Reshaping a nanobody against citrate lyase subunit beta-like protein

A tyrosine on a beta strand is the only aromatic residue in this site on the citrate lyase subunit beta-like protein of Cupriavidus basilensis. Beyond it lie more strands and a helix rich in alanine and valine. Every structure and every effect on binding described here is computed, not measured.

Target sequence: MAAAAIARSYLFVPANRPERFAKANASGAHAVILDLEDAVSDKDKCRARGLLEAYLANGGSGMVRINATQTEWFEGDVRLGREQGVTGIVLPKAESAADVALVARHLRARR

Starting nanobody: QVQLQESGGGLVQAGGSLRLSCATSTHTFSTYLMAWFRQAPGKEREFVAVLRGFDGSTDYANSVKNRFTISRDNAKNTVYLQMNSLKPEDTAVYYCAASTIIQIGGRAELYNNWGQGTQVTVSS

Here is the predicted structure of the unmutated complex.
């Protein structure tokens, strides 16, 4: 009973579908994850990042699932963590504290 | 997919101490975030403490600073909350939570694994 009331679902939205971001945020889901990883084909990942960048630049917010550290998209994706609207990052298949700390550094504000 | 089980709650007089434990499944969260939240009747769940496995840093809610300590034992896959100088306003169900979302704040919606809770009651 209490466990079910505590559990929340996340709504994953493909980052190459920016027309869906506002509807997802209005859906009543506990949180929305804007996804550059599984929901986006390899050929579209760079374009999807550009669409997500535009959304964030226009005051958008949300959590972002980026591509894994071993992929060619990681370096571009992880920089999104510096955008003010990014509240958290999902890093698939993180295997070390160093990888997590690297991603977290992009989220940290600098003075 | 990760299972969390809290224990160590109970009834204690004001000024007393308790240590809560949060046992995790065979998978350690030493790399990610582990946190304690609490919920008093009729209130929203509130942040208590966080331990960030990736750099060892901790943070606490102002209401518990200098009284509560979050810690871990990686060999036992267990996170602890040492609660000292307990007050009646600390009475709540305490929840252990874990996040696979990399973050630095204590927002409950960013934690995707939760335990069932353990009751702490502090009497005057």
């Amino acid at each position: 009973m209490a466990a079910a009331a505590i559990a929340r679902s996340y709504l994953f939205v493909p980052a190459n579908r920016p027309e869906r971001f506002a509807k997802a945020n209005a859906s009543g889901a506990h949180a929305v994850i804007l996804d550059l990883e599984d929901a986006v084909s390899d050929k579209d990942k760079c374009r999807a990042r550009g669409l997500l960048e535009a959304y964030l630049a226009n005051g958008g917010s949300g959590m972002v699932r980026i591509n894994a550290t071993q992929t060619e998209w990681f370096e571009g994706d992880v920089r999104l963590g510096r955008e003010q609207g990014v509240t958290g990052i999902v890093l698939p298949k993180a295997e070390s504290a160093a990888d997590v700390a690297l991603v977290a550094r992009h989220l940290r504000a600098r003075r | 997919q990760v299972q969390l089980q809290e224990s160590g709650g109970g009834l204690v007089q004001a000024g007393g101490s308790l240590r809560l434990s949060c046992a995790t499944s065979t998978h350690t969260f030493s790399t990610y975030l582990m946190a304690w939240f609490r919920q008093a009747p009729g209130k929203e769940r509130e942040f208590v403490a966080v331990l960030r496995g990736f750099d060892g840093s901790t943070d606490y809610a102002n209401s518990v600073k200098n009284r509560f300590t979050i810690s871990r034992d990686n060999a036992k896959n267990t996170v602890y909350l040492q609660m000292n100088s307990l007050k009646p306003e600390d009475t709540a169900v305490y929840y252990c939570a874990a996040s696979t979302i990399i973050q630095i704040g204590g927002r409950a919606e960013l934690y995707n694994n939760w335990g069932q809770g353990t009751q702490v009651t502090v009497s005057s």

Numbering is sequential along each chain, not by an antibody scheme. At the start, the binder's CDR3 reaches across target Tyr10, Met63 and Ile89, while CDR1 and CDR2 meet the helix. Each trial is compared with the parent sequence, the best design so far.

In the first trial, predicted binding after Thr31→Asn + Thr100→Pro + Ile102→Leu deteriorates sharply. In the parent sequence, Thr31 of CDR1 rests on target Ala97 and Thr100 of CDR3 grazes target Ile89. Binder Ile102 forms a backbone-to-backbone hydrogen bond with Ile89 and nestles among target Leu91, Val100, Val103 and Ala104. The variant has no reliable pose. Proline may distort that pairing, or leucine may fit poorly.

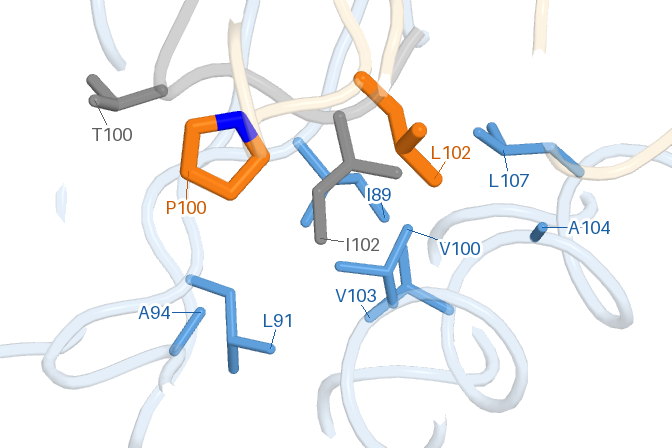
Ile102→Leu and Thr100→Pro near target Ile89, Leu91 and Val103, with old side chains gray, new ones orange and target residues blue. Dashes in these pictures mark polar contacts in a single prediction; the text counts only contacts that most of the models share.

With Ile101→Gln + Tyr111→Asn, both in CDR3, the predicted affinity falls. Ile101 lies against target Tyr10, Met63 and Gly88, and Tyr111 brushes Tyr10. The new contacts are uncertain, but a polar amide at 101 probably suits this greasy patch less well.

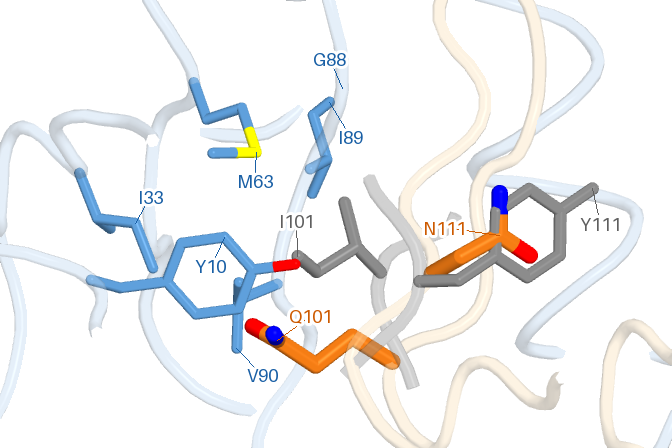
Ile101→Gln and Tyr111→Asn, overlaid on the parent pose, near target Tyr10, Met63 and Gly88.

Given Thr100→His + Arg107→Gln + Leu110→Ile, the nanobody is expected to bind less readily. Of these CDR3 residues, only Leu110 makes firm contact, with target Met63; the others skim target Ile89 and Thr87. The variant cannot be placed confidently, so the cause stays open.

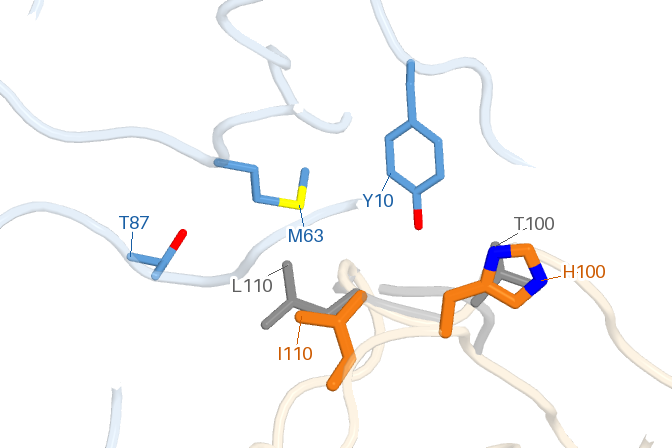
Leu110→Ile and Thr100→His, overlaid on the parent pose, near target Tyr10, Met63 and Thr87.

Modelled binding after Ser30→Val + Phe54→Trp improves greatly. In CDR1, Ser30 has no steady contact, whereas valine just reaches target Ala97. In CDR2, tryptophan covers the same target residues as phenylalanine: Ala97, Val100, Ala101 and Ala104. Small alanines leave room for a broad ring, which plausibly buries more surface. However, the pose also shifts and binder Thr31 gains contact with target Ala94, so neither swap earns sole credit. This variant becomes the parent sequence.

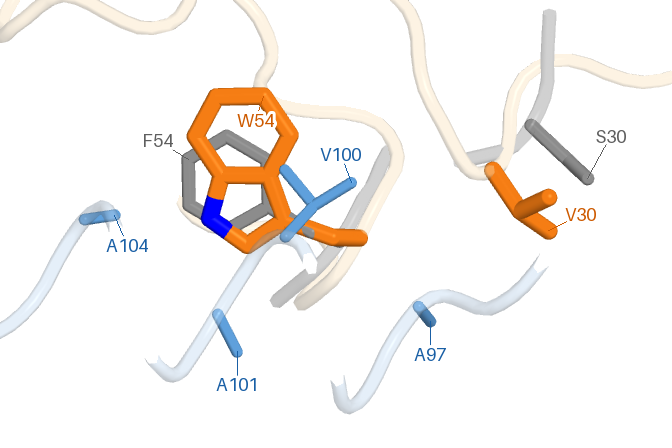
Phe54→Trp and Ser30→Val near target Ala97, Val100, Ala101 and Ala104.

With Arg52→Ser + Asp55→Ser + Ile102→Glu, computed affinity falls steeply. In CDR2, Arg52 sits near the like charge of target Arg108, while Asp55 forms a salt bridge with it. Serines remove both charges, and glutamate brings a charge to the hydrophobic pocket around 102, probably at a high cost in lost hydration. No trustworthy pose emerges.

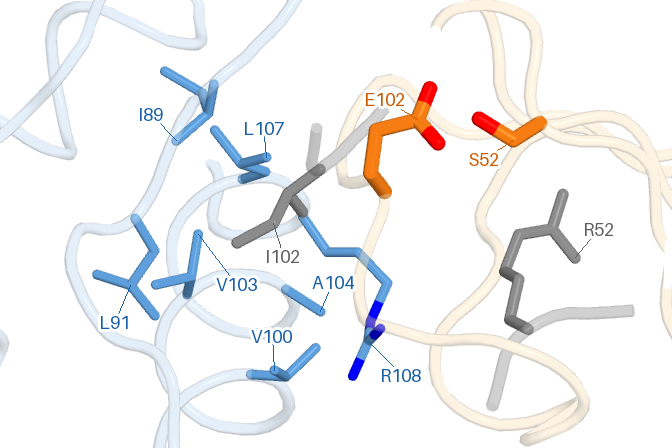
Ile102→Glu and Arg52→Ser near target Leu91, Val103 and Arg108.

Carrying Val30→Ile + Leu110→Tyr + Asn112→Arg, the nanobody is predicted to bind about as before. Ile30 only grazes target Glu95 and Ala97. In CDR3, Tyr110 keeps leucine's contacts with target Met63 and Thr87 and adds a hydrogen bond to Thr87, while Arg112 stays against target Tyr10. Binder Thr31 and Arg107 lose their packing against target Ala94 and Thr87, respectively, perhaps cancelling any gain. The swaps are not kept.

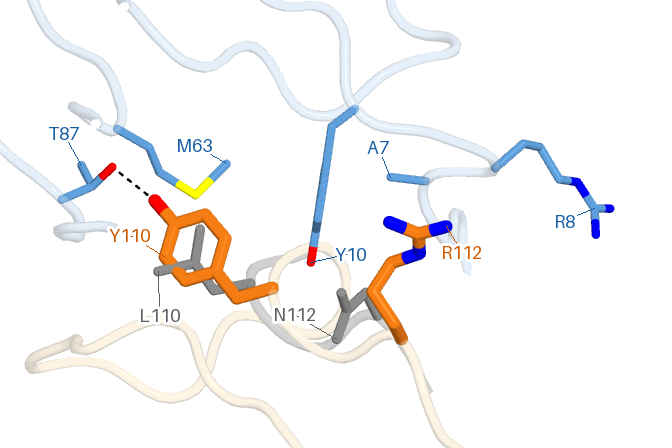
Leu110→Tyr and Asn112→Arg near target Tyr10, Met63 and Thr87.

Predicted binding after Ser57→Glu + Ile101→Tyr + Tyr111→His worsens markedly. Ser57 of CDR2 and Tyr111 only brush target Arg108 and Tyr10, respectively, whereas Ile101 sits directly on the strands. Tyrosine may be too bulky there, though no dependable pose confirms it.

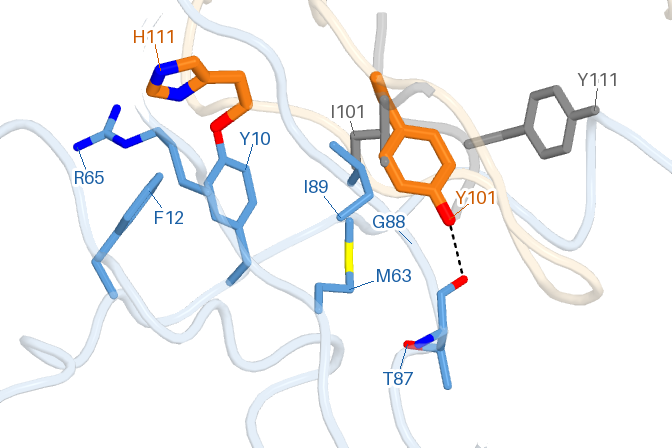
Ile101→Tyr and Tyr111→His near target Tyr10, Met63 and Gly88.

With Arg52→Val + Ile102→Phe + Arg107→Met, the expected affinity drops sharply. The swaps remove one arginine near target Arg108 and another that now rests on target Thr87. The variant's placement is uncertain, but phenylalanine, although hydrophobic, may be the wrong shape for the pocket that Ile102 fills.

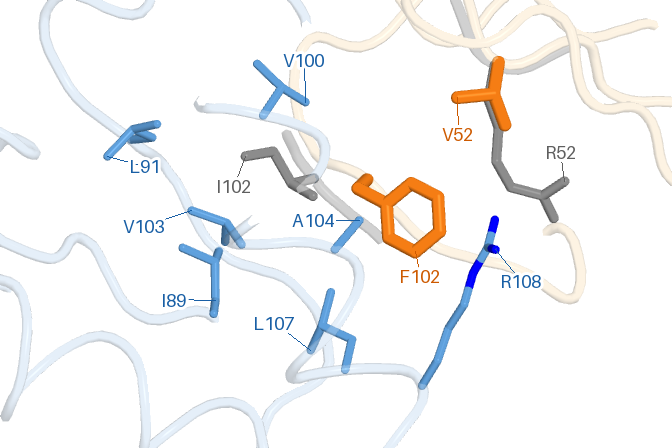
Ile102→Phe and Arg52→Val, overlaid on the parent pose, near target Leu91, Val103 and Arg108.

Given Thr31→Ala + Glu109→Asp + Tyr111→His, the nanobody is predicted to bind far less readily. Thr31 now fits against target Ala94, Glu95 and Val100, and alanine would offer them less surface. Glu109 and Tyr111 of CDR3 touch the target only lightly, around Tyr10. Without a credible pose, their roles remain unclear.

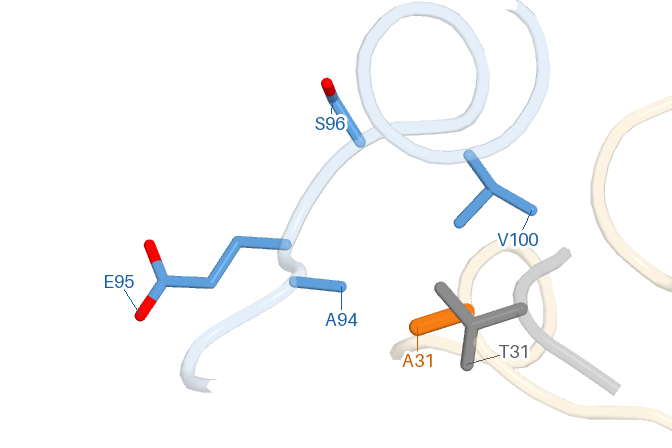
Thr31→Ala near target Ala94, Glu95 and Val100.

Computed binding after Trp54→Val + Ile102→Lys + Leu110→Gln deteriorates severely. This trial alters three hydrophobic contacts at once: it shrinks the ring on the helix, puts a charge at the pocket and offers target Met63 a polar partner. Any of these could explain why the variant finds no convincing pose.

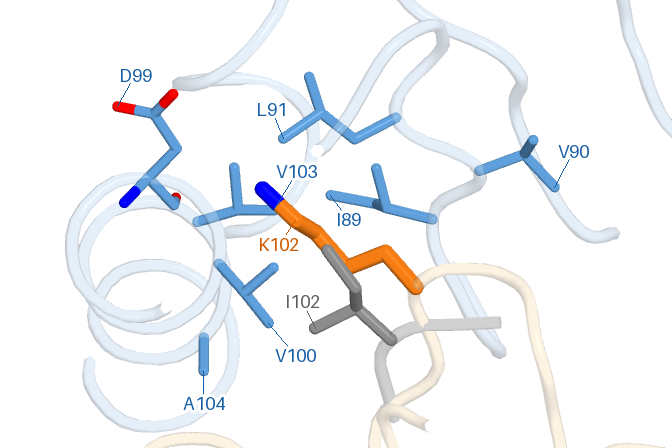
Ile102→Lys, overlaid on the parent pose, near target Ile89, Leu91 and Val103.

With Arg52→Tyr + Ile102→Met + Arg107→Leu, predicted affinity falls a long way. The arginines beside target Arg108 and Thr87 are again lost, and the new contacts are unresolved. Methionine is nonpolar but flexible and unbranched, so the pocket may favor isoleucine's particular shape.

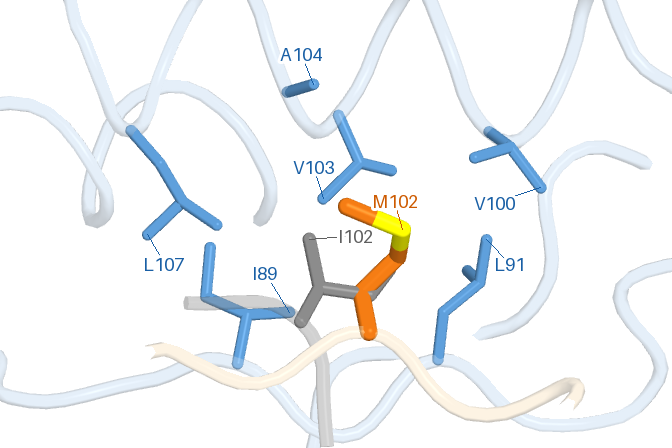
Ile102→Met near target Leu91, Val100 and Val103.

Bearing Arg52→Lys + Ala108→Lys + Tyr111→Asn, the nanobody is expected to bind much less readily. Lys52 keeps the positive charge that lies near target Arg108, the binder's own Ala108 in CDR3 has no steady contact, and Tyr111 merely skims target Tyr10. These contacts do not explain the loss, and the variant's pose is unreliable.

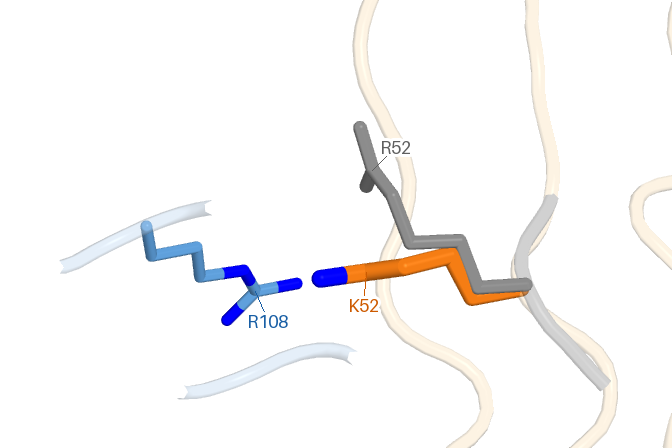
Arg52→Lys, overlaid on the parent pose, near target Arg108.

Modelled binding after Thr31→Ile + Gln103→Tyr + Arg107→Tyr declines steeply. Isoleucine removes a hydroxyl beside target Ala94 and Glu95. In CDR3, rings replace Gln103, which grazes target Thr87 and Leu107, and Arg107, which leans on Thr87. Crowding is possible, but there is no firm pose to show it.

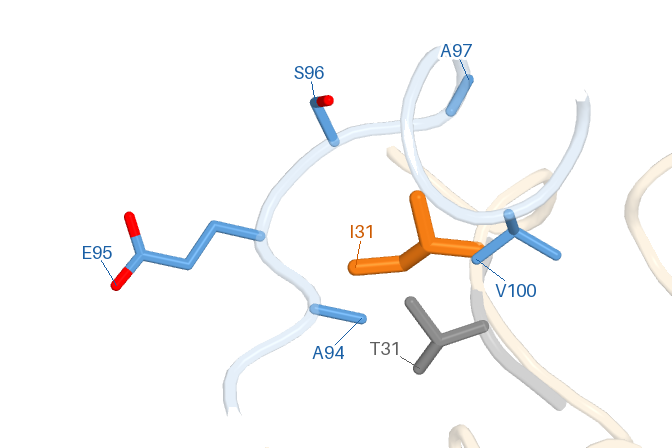
Thr31→Ile near target Ala94, Glu95 and Val100.

With Gln103→Ser + Ile104→Phe + Arg107→Asn, the predicted affinity rises. Ser103 hydrogen-bonds to the backbone of target Thr87. Ile104 rests only on target Leu107, whereas phenylalanine also reaches Ala109 and Arg110 in that loop. Asn107 has no steady contact, suggesting that arginine is dispensable there. Elsewhere, binder Leu110 gains a backbone hydrogen bond to target Tyr10, and Arg52 is no longer close to target Arg108. All three swaps enter the parent sequence.

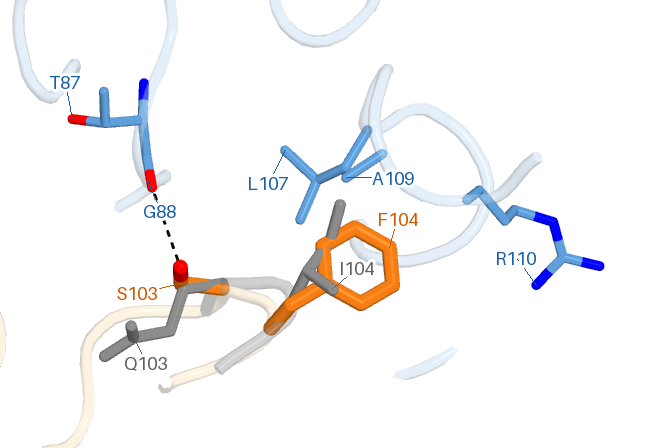
Ile104→Phe and Gln103→Ser near target Thr87, Leu107, Ala109 and Arg110.

Given Ser99→Thr + Ile101→Val + Phe104→Trp, all in CDR3, the nanobody is predicted to bind more readily. Where serine hardly reaches target Tyr10, Thr99 hydrogen-bonds to it. The smaller Val101 retains target Tyr10, Met63 and Gly88. Trp104 keeps target Leu107 and Arg110, gives up Ala109 and hydrogen-bonds to the backbone of Arg108, presumably through the ring NH that phenylalanine lacks. The new bonds may account for the gain, and all three swaps are carried forward.

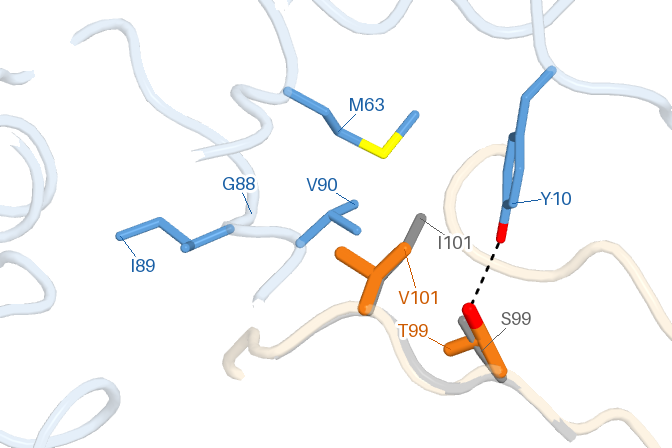
Ile101→Val and Ser99→Thr near target Tyr10, Met63 and Gly88.

Computed binding after Trp54→Phe + Asn112→Asp deteriorates greatly. Phe54 still covers target Val100, Ala101 and Ala104 but loses Ala97. Asp112 stays against target Tyr10 without the hydrogen bond that Asn112 now makes, and binder Thr31 loses target Ala94. This fits a preference for the larger ring, although aspartate may share the blame. Neither swap is kept.

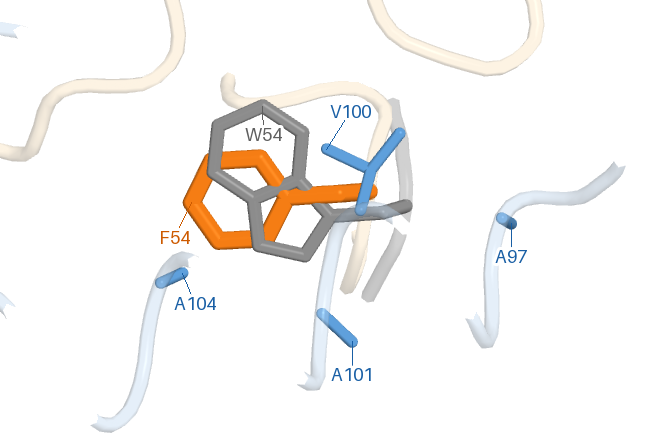
Trp54→Phe near target Ala97, Val100, Ala101 and Ala104.

The best design overall carries Ser30→Val + Phe54→Trp + Ser99→Thr + Ile101→Val + Gln103→Ser + Ile104→Trp + Arg107→Asn. Its interface is confidently modelled, and it is predicted to bind far better than the starting nanobody.

Final sequence: QVQLQESGGGLVQAGGSLRLSCATSTHTFVTYLMAWFRQAPGKEREFVAVLRGWDGSTDYANSVKNRFTISRDNAKNTVYLQMNSLKPEDTAVYYCAATTVISWGGNAELYNNWGQGTQVTVSS

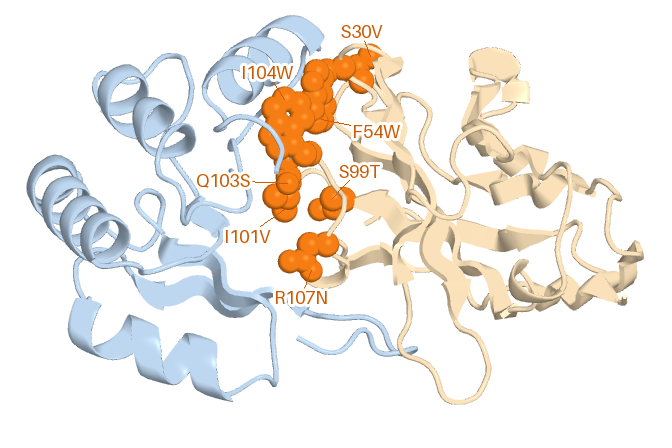
The whole final complex, with the target pale blue, the binder pale orange and side chains that differ from the start as orange spheres.

The predictions favor a hydrophobic center edged with hydrogen bonds, though no swap is tested alone. At that center, binder Ile102 pairs with the backbone of target Ile89 and fills the pocket beside the helix. They also favor tryptophan at 54 on the helix, an aromatic ring at 104 against target Leu107 and Arg110, and a compact aliphatic residue at 101. Around these, small neutral polar side chains do well: Thr99 and Asn112 bond to target Tyr10, Ser103 bonds to the backbone of target Thr87, and Thr31 sits against target Ala94.

The predictions argue against replacing Ile102, even with another hydrophobic residue, shrinking Trp54, or making 101 polar or bulky. Every variant that changes binder Thr31, Arg52, Thr100 or Tyr111 also fares worse, so these are best left alone until single swaps separate their effects.